The target is the lysozyme inhibitor LprI-like N-terminal domain-containing protein from Methylocella silvestris, possibly just one domain of it.

Target sequence: MRPLIVALSLFAALSGMTARAEDCGAAATQAAINDCANTALKNTDAELNAIYRSLIGRLKNSDDSRQSLIAAQRAWLQFRDGECAFAASSVKDGSIYPTIVANCRNALTADRVKALGVYLNCAEGDMGCPVPPK

Starting minibinder sequence: DDEEERERLKRELRKEAIKDYDKKSDEFDERYELLEAMLEKSGNPPVKAAIEAAMAELRKAHRAMIAAFLKLIADINSL

Predicted complex (target, then binder):
């Protein structure tokens, strides 16, 4: 049975990203709103990259598993960017487009952080964990 | 086909909604920048507080317009 990512796609929890929109509450111009959304995404990307590098490091002696993770991450990145281009397509020519794309990408990236974090924190003896302990 | 004509009309409605949003967003930006310039020049504390209150209301109104615009786009998409 393949692990399903569908449960991690519950946008209701990501719609609570209004805290992130509230974090941008001081931004007044469209440009400042766009910049704040991009900064939030950049911060979540950095968090993802840190978790991803930790997992890669744990797999240094597990070539097949490491290559599977690399392939999964590449596919996920293509999915994220394609999904968010689609989700924002109705406003593509508008000045708000960069904000909608960045917010969408940030929400999916936050989900990926949680999903990869599970692998980093497997309980001892978990036979389903693809990653060896530290 | 009627579906093709409906999709064409939806694209035109979205285009007009986007144009209207962009115009209003530019008006918000211009007014905000004017208030910022006035704030920079003010040395009088009650005047500065009034300008800051107006800037806060403008940010709030801009956010409300964004929400209304996105609702309109969603409604057009559902036609």
């Amino acid at each position: 049975m393949r692990p399903l990512i569908v449960a991690l796609s519950l946008f209701a929890a990501l719609s609570g990203m209004t805290a992130r929109a509230e974090d941008c509450g001081a931004a007044a111009t469209q440009a400042a709103i766009n910049d704040c959304a991009n900064t939030a995404l950049k911060n979540t990307d950095a968090e993802l990259n840190a978790i991803y590098r930790s997992l890669i490091g744990r797999l240094k002696n597990s070539d097949d598993s490491r290559q599977s993770l690399i392939a999964a991450q590449r596919a996920w990145l293509q999915f994220r960017d394609g999904e968010c281009a689609f989700a924002a397509s109705s406003v593509k020519d508008g000045s708000i487009y960069p904000t909608i794309v960045a917010n969408c990408r940030n929400a999916l990236t936050a989900d990926r952080v949680k999903a990869l974090g599970v692998y980093l924190n497997c309980a001892e003896g978990d036979m389903g964990c693809p990653v060896p302990p530290k | 086909d009627d579906e093709e004509e409906r999709e064409r009309l939806k694209r035109e409605l979205r285009k007009e909604a986007i144009k209207d949003y962009d115009k209003k967003s530019d008006e918000f930006d211009e007014r905000y920048e004017l208030l910022e310039a006035m704030l920079e020049k003010s040395g009088n504390p009650p005047v500065k507080a009034a300008i800051e209150a107006a800037m806060a209301e403008l940010r709030k109104a801009h956010r409300a317009m964004i929400a209304a615009f996105l609702k309109l786009i969603a409604d057009i998409n559902s036609l």

All structures and effects described here are computed predictions, and none has been measured in an experiment.

What do the binder substitutions Tyr21→His, Ser25→Gln and Arg63→Met do to binding?

Prediction: Binding becomes weaker, so the starting design stays. On the first helix, Tyr21 hydrogen-bonds to target Gln30 and rests against Ile96, whereas histidine only grazes Ile96. On the second, Arg63 bonds to the backbone of target Cys24 and Ala27, which methionine's side chain cannot do. Gln25 fits closer to target Gln30, but the lost hydrogen bonds probably outweigh that.

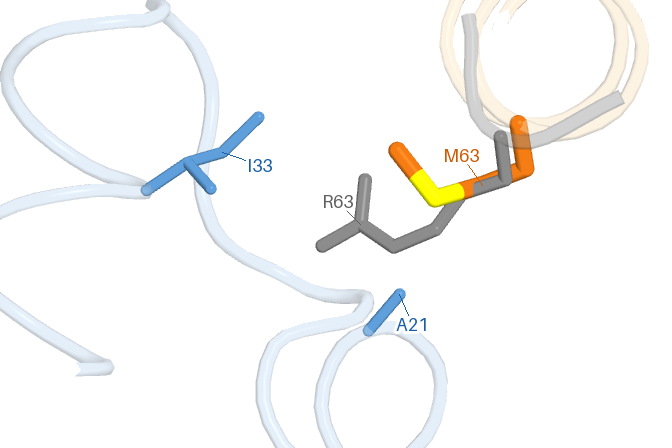
Arg63→Met near target Ala21 and Ile33, with the old side chain gray, the new one orange and target residues blue. Here and below, any dashes link polar atoms that lie close in one sampled model; a bond that most other predictions lack is treated as absent in the text.

Do Ser25→Ala, Asp29→Val and Phe69→Leu make the binder stickier?

Prediction: No, far less sticky. In the starting design, Ser25 brushes target Gln30, Asp29 lies against Thr29 and bonds to the Gln30 backbone, and Phe69 covers Val91. The variant has no reliable bound arrangement, so its contacts cannot tell us which substitution matters.

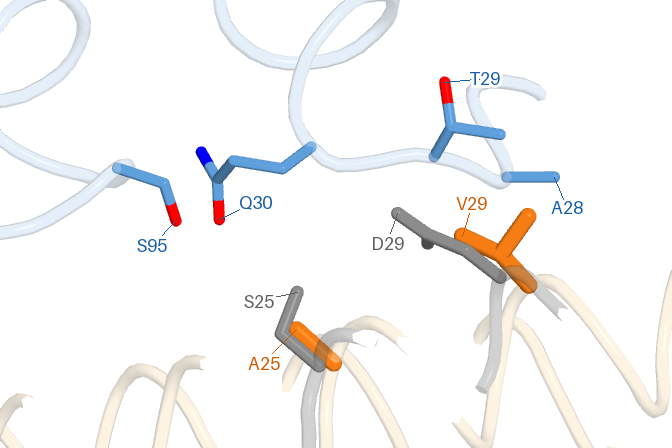
Asp29→Val and Ser25→Ala, with target Ala28, Thr29, Gln30 and Ser95.

What is the binding outcome of Lys60→Asp?

Prediction: An improvement, and this becomes the best design so far. Neither residue at this second-helix position holds a contact with the target, though nearby binder His62 now presses against target Gln30. The charge reversal may act indirectly, but the contacts do not show how.

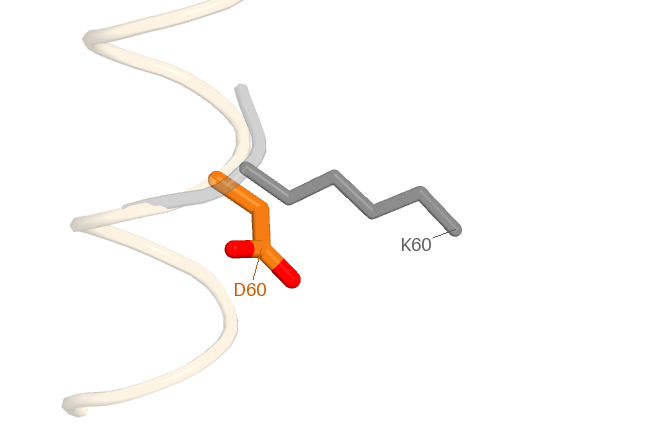
Lys60→Asp, with no target residue close enough to draw.

What consequence does Glu33→Thr have for binding?

Prediction: Essentially none, and the substitution is not kept. Glu33, on the first helix, only skims target Thr29, and the shorter threonine loses that touch. So faint a contact apparently contributes little.

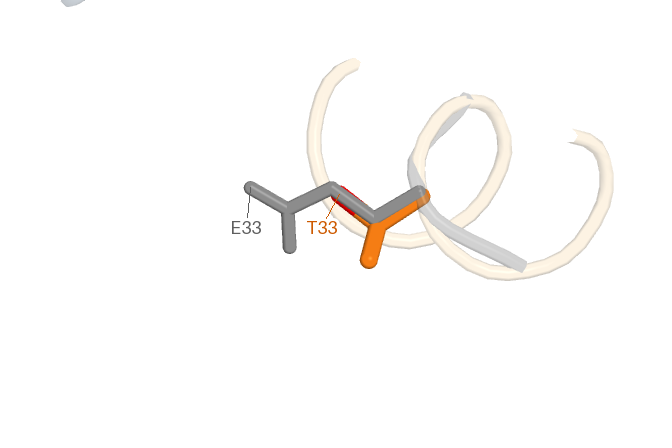
Glu33→Thr, with no target residue in drawing range.

Do Ser25→Glu, Arg59→Tyr and Arg63→Tyr make the binder stick better?

Prediction: No, it is much less sticky. Glu25 leans on target Gln30. Tyr59 trades arginine's contact with target Ala26 for packing and a backbone bond at Gly25, while Tyr63 keeps the bond to Ala27 but loses the one to Cys24. The binder shifts, and its Ile66 leaves target Ile96. Two bulky rings may be hard to seat here, though no substitution can be blamed individually.

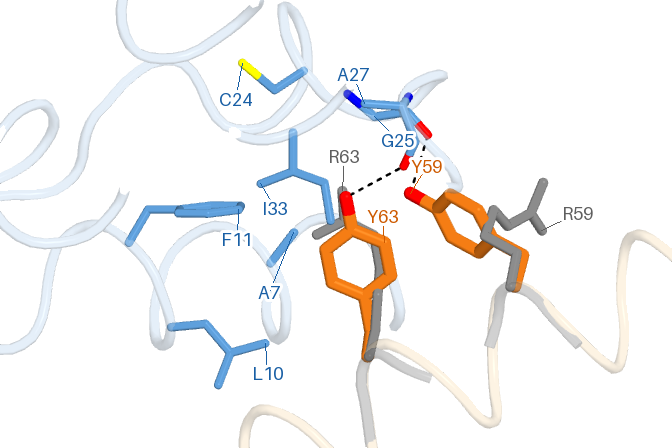
Arg63→Tyr and Arg59→Tyr, with target residues including Cys24, Gly25, Ala27 and Ile33.

How does binding respond to Asp29→Leu?

Prediction: A reduction, so aspartate stays. Leucine still meets target Thr29, as binder Tyr32 now does too, but it cannot bond to the Gln30 backbone. The lost bond need not be the cause, since a bulky, branched side chain may simply fit poorly where this target loop enters a helix.

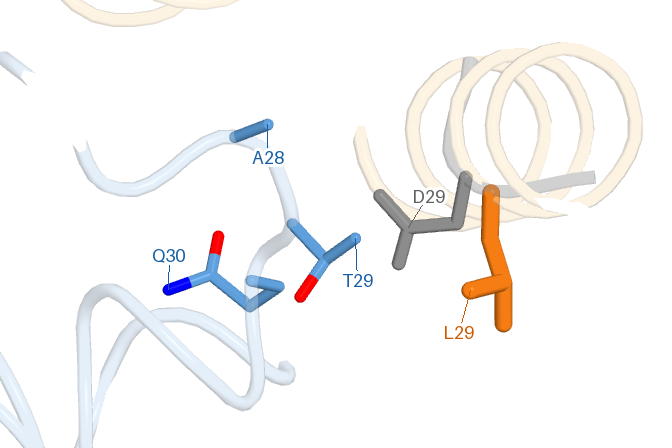
Asp29→Leu beside target Ala28, Thr29 and Gln30.

What effect does Arg63→His have on binding?

Prediction: Binding becomes stronger, and His63 joins Asp60 in the best design so far. Histidine keeps arginine's packing against target Gly25 and Ile33 and its bond to the Ala27 backbone, while the bond to Cys24 moves to Gly25. A compact polar ring plausibly satisfies this backbone with less flexibility to give up than a long arginine.

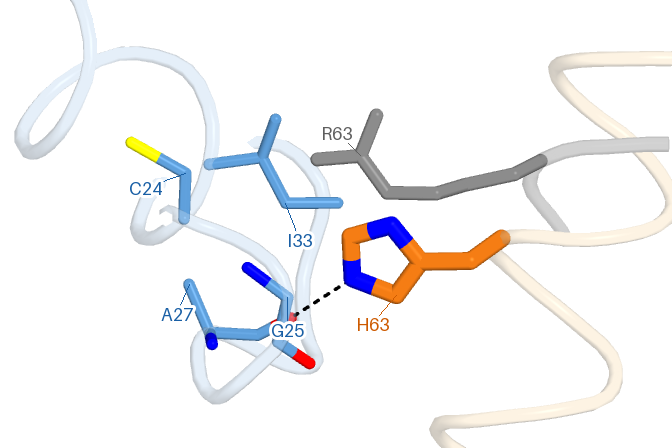
Arg63→His among target Cys24, Gly25, Ala27 and Ile33.

Does Asp22→Ser make the binder stickier?

Prediction: No, less sticky, and the substitution is dropped. From the first helix, Asp22 hydrogen-bonds to both the backbone and the side chain of Ser95 in a target loop. Serine makes only a glancing contact, probably because it lacks the carboxylate's reach and paired oxygens.

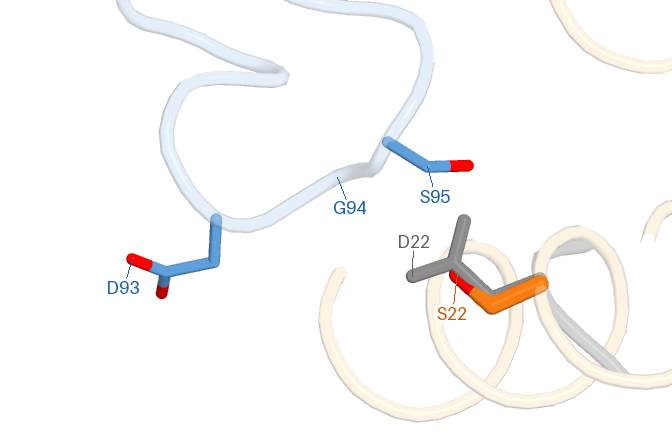
Asp22→Ser facing target Asp93, Gly94 and Ser95.

What is the binding outcome of Tyr21→Gly, His63→Phe and Leu70→Gln?

Prediction: A large reduction, so none is kept. Gly21 gives up the bond to target Gln30 and most of the contact with Ile96. Phe63 touches target Ala21 and Ile33 but cannot make histidine's backbone bonds, and Gln70 sets a polar group against hydrophobic Ile100. Any of these could hurt, and new bonds from binder Arg59 to the backbone of target Gly25 and Ala27 evidently do not compensate.

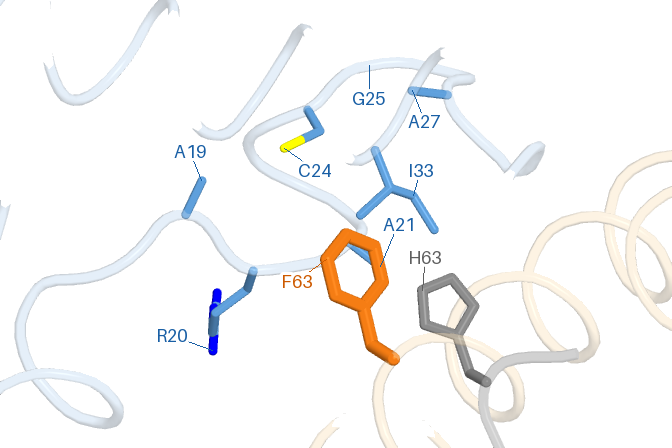
His63→Phe, with target residues including Ala21, Gly25, Ala27 and Ile33.

What consequence do Phe28→Ser, Asp29→Ala and Ala61→Gly have for binding?

Prediction: Binding becomes stronger, and all three are carried forward. Binder positions 28 and 61 have no lasting target contact before or after. Ala29 stays against target Thr29 without the bond to Gln30, and binder Phe69 now also reaches target Ile96. That bond is therefore dispensable in this setting. Small alanine may fit where leucine did not, but the credit belongs to the set.

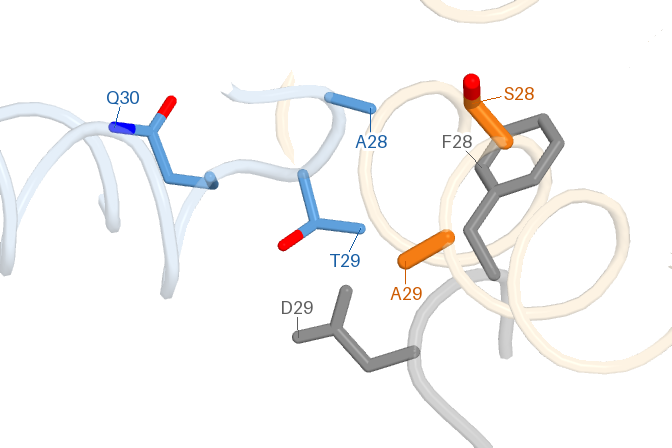
Asp29→Ala and Phe28→Ser, with target Ala28, Thr29 and Gln30.

Do Ser25→Leu, Arg59→Lys and Ala67→Ile make the binder stickier?

Prediction: No, far less sticky, and the best design so far stands. In that design, Ser25 lightly touches target Gln30 and Ser95, Arg59 lies along Ala26 and Ala28, and Ala67 has no regular partner. The variant cannot be placed on the target with confidence. Crowding by the larger side chains at 25 and 67 is possible, but only a guess.

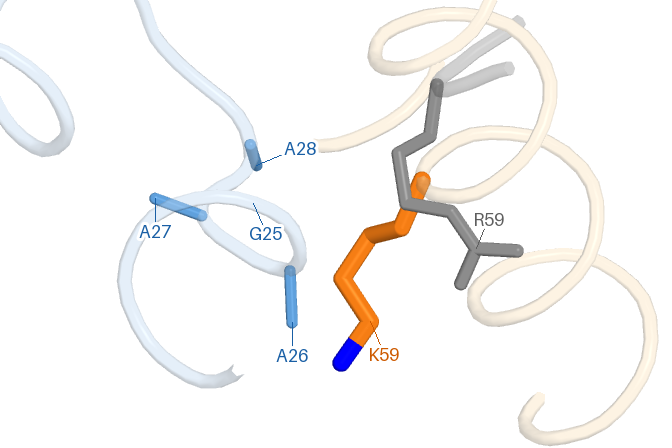
Arg59→Lys beside the target stretch from Gly25 to Ala28.

What is the binding outcome of Glu33→Tyr?

Prediction: No meaningful shift, so glutamate stays. Glu33 is by now out of steady contact, while tyrosine reaches target Thr29. Extra packing at this edge of the interface seems to add little.

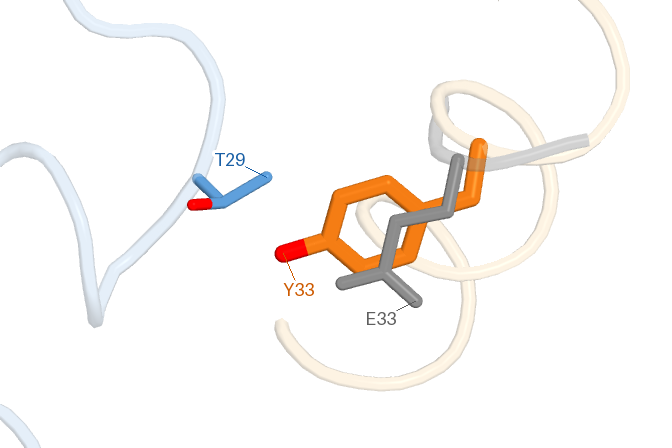
Glu33→Tyr next to target Thr29.

What does Tyr21→Lys do to binding?

Prediction: Binding becomes much weaker, and tyrosine is retained. Tyr21 offers a hydroxyl to target Gln30 and a ring to Ile96, and with lysine no dependable binding position emerges. This lone substitution shows that the position matters, probably because a flexible, charged chain cannot fill both roles.

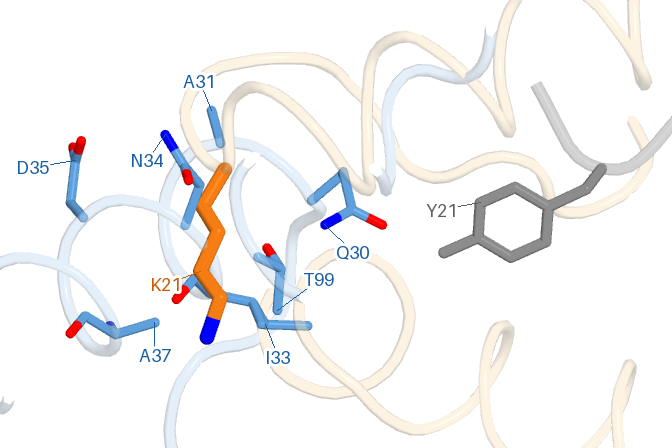
Tyr21→Lys laid onto the earlier design's pose, near target residues including Gln30, Ile33 and Asn34.

Does Lys10→Arg make the binder stickier?

Prediction: No, about equally sticky, and lysine stays. The swap preserves a positive charge early in the first helix, where neither side chain engages the target.

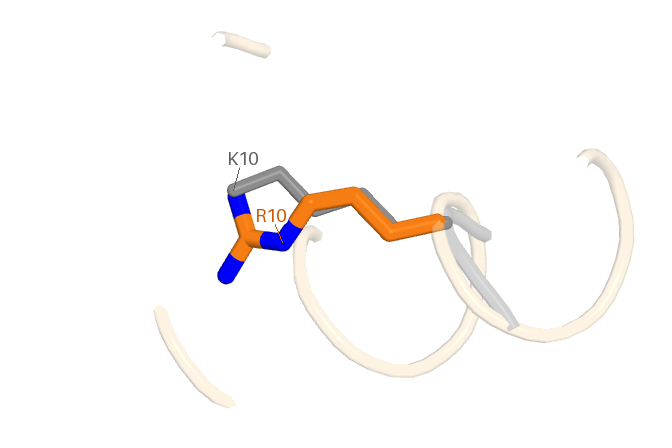
Lys10→Arg, with no target residue near enough to show.

How does binding respond to Asp2→Ser, Arg11→Lys and Tyr32→Trp?

Prediction: No meaningful shift, and the set is not adopted. Binder positions 2 and 11 remain clear of the target. Trp32 lies against target Ala28 and Thr29 just as tyrosine does, so the larger ring finds no new partner.

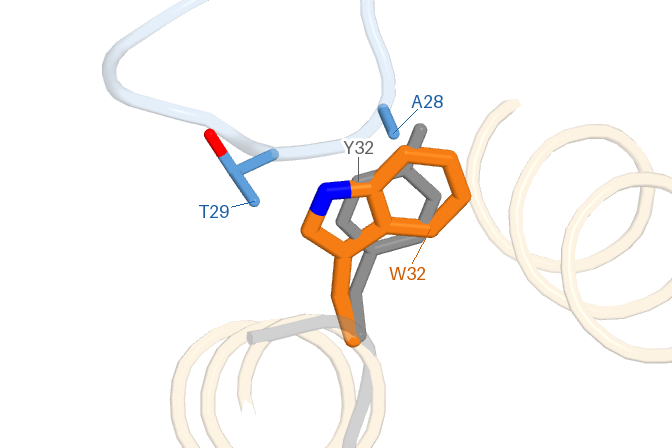
Tyr32→Trp against target Ala28 and Thr29.

What consequence do Asp20→Asn, Glu33→Tyr and Asn44→Ser have for binding?

Prediction: Binding is practically unchanged, so none is kept. Binder position 20, on the first helix, and position 44, in the connecting loop, make no sustained target contact either way. Tyr33 again reaches target Thr29 without evident benefit.

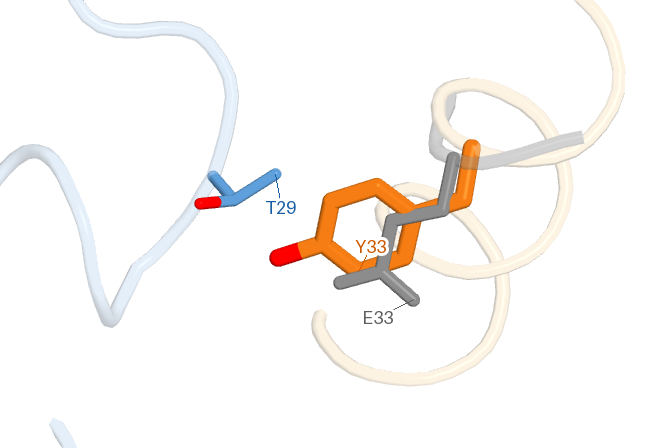
Glu33→Tyr alongside target Thr29.

Does Tyr32→Trp alone make the binder stickier?

Prediction: No, about equally sticky, and tyrosine remains. Both rings cover target Ala28 and Thr29, which suggests that tyrosine already supplies the surface this loop can use.

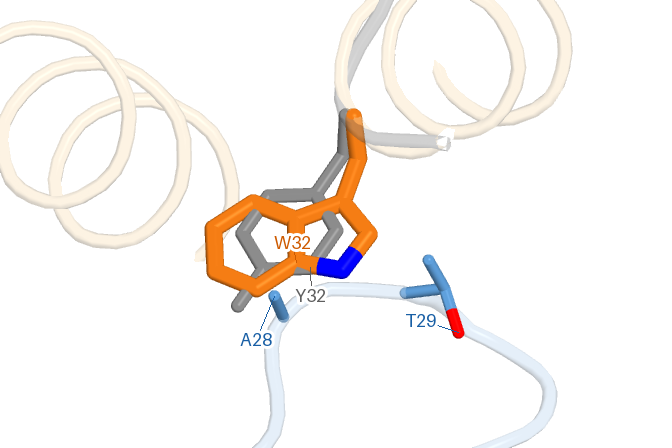
Tyr32→Trp with target Ala28 and Thr29.

What is the binding outcome of Ser25→Ala, Asp26→Ala and Glu40→Asn?

Prediction: No appreciable shift, and the best design so far stands. Ala25 loses serine's faint touches on target Gln30 and Ser95, while binder Tyr21 settles against Gln30. Positions 26 and 40 stay out of contact. Alanine is tolerated at 25 here, hinting that the earlier predicted loss with Ser25→Ala came from its companions, Asp29→Val or Phe69→Leu.

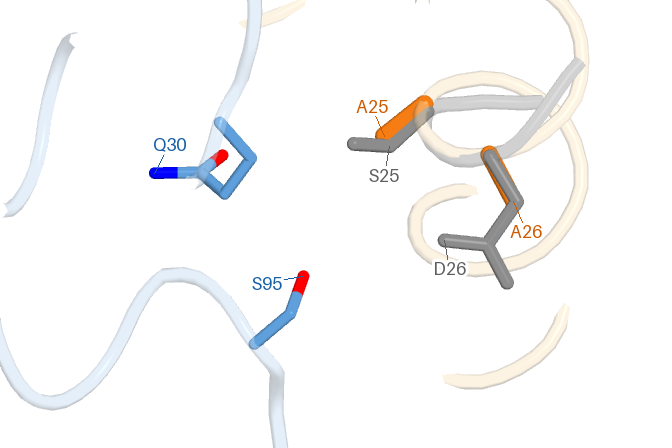
Ser25→Ala and Asp26→Ala, with target Gln30 and Ser95.

What effect does Arg8→Lys have on binding?

Prediction: None to speak of, so arginine stays. Both residues are positively charged, and neither reaches the target from this early part of the first helix.

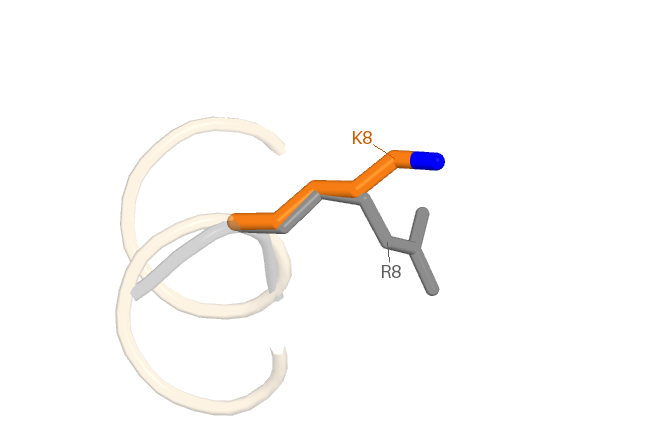
Arg8→Lys, with no target residue close enough to appear.

The best design overall carries Phe28→Ser, Asp29→Ala, Lys60→Asp, Ala61→Gly and Arg63→His. It is predicted to bind far better than the starting design, with a confidently modelled interface.

Its sequence: DDEEERERLKRELRKEAIKDYDKKSDESAERYELLEAMLEKSGNPPVKAAIEAAMAELRDGHHAMIAAFLKLIADINSL

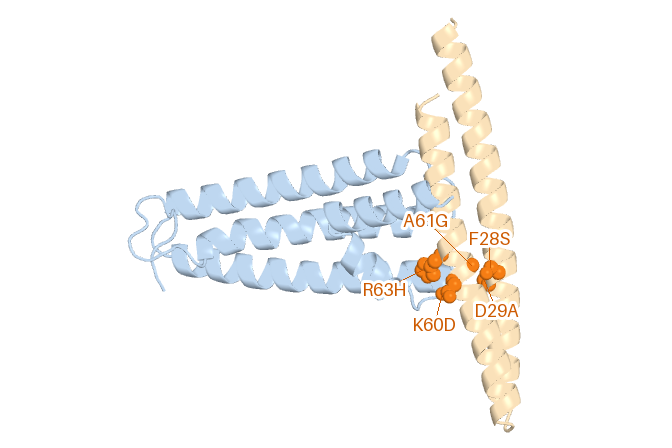
The whole final complex, with the target pale blue, the binder pale orange and the side chains that differ from the start as orange spheres.

The predictions favor a binder whose two helices combine well-placed hydrogen bonds with hydrophobic packing. The clearest preferences are tyrosine at 21, spanning target Gln30 and Ile96; aspartate at 22, gripping Ser95; and histidine at 63, bonding to the backbone of Gly25 and Ala27. Binder Arg59, His62 and an aromatic ring at 32 complete the cover of the target's Ala26–Thr29 loop. Small residues appear to suit binder positions 25 and 29, and aspartate is favored over lysine at 60 for reasons that remain unclear.

Binder Ile18, Ile66, Phe69, Leu70 and Ile73 cover target Val91, Ile96 and Ile100, while Arg14 and Asn77 meet Ser90. These contacts look worth preserving, although none of these binder residues is varied alone.

The predictions argue against replacing Tyr21, shortening Asp22 or putting a branched hydrophobic residue at 29. With less certainty, since those substitutions come in groups, they also disfavor large side chains at 25 and nonpolar or bulky aromatic ones at 63. Larger rings at 32 or 33 and conservative swaps away from the interface bring no predicted gain.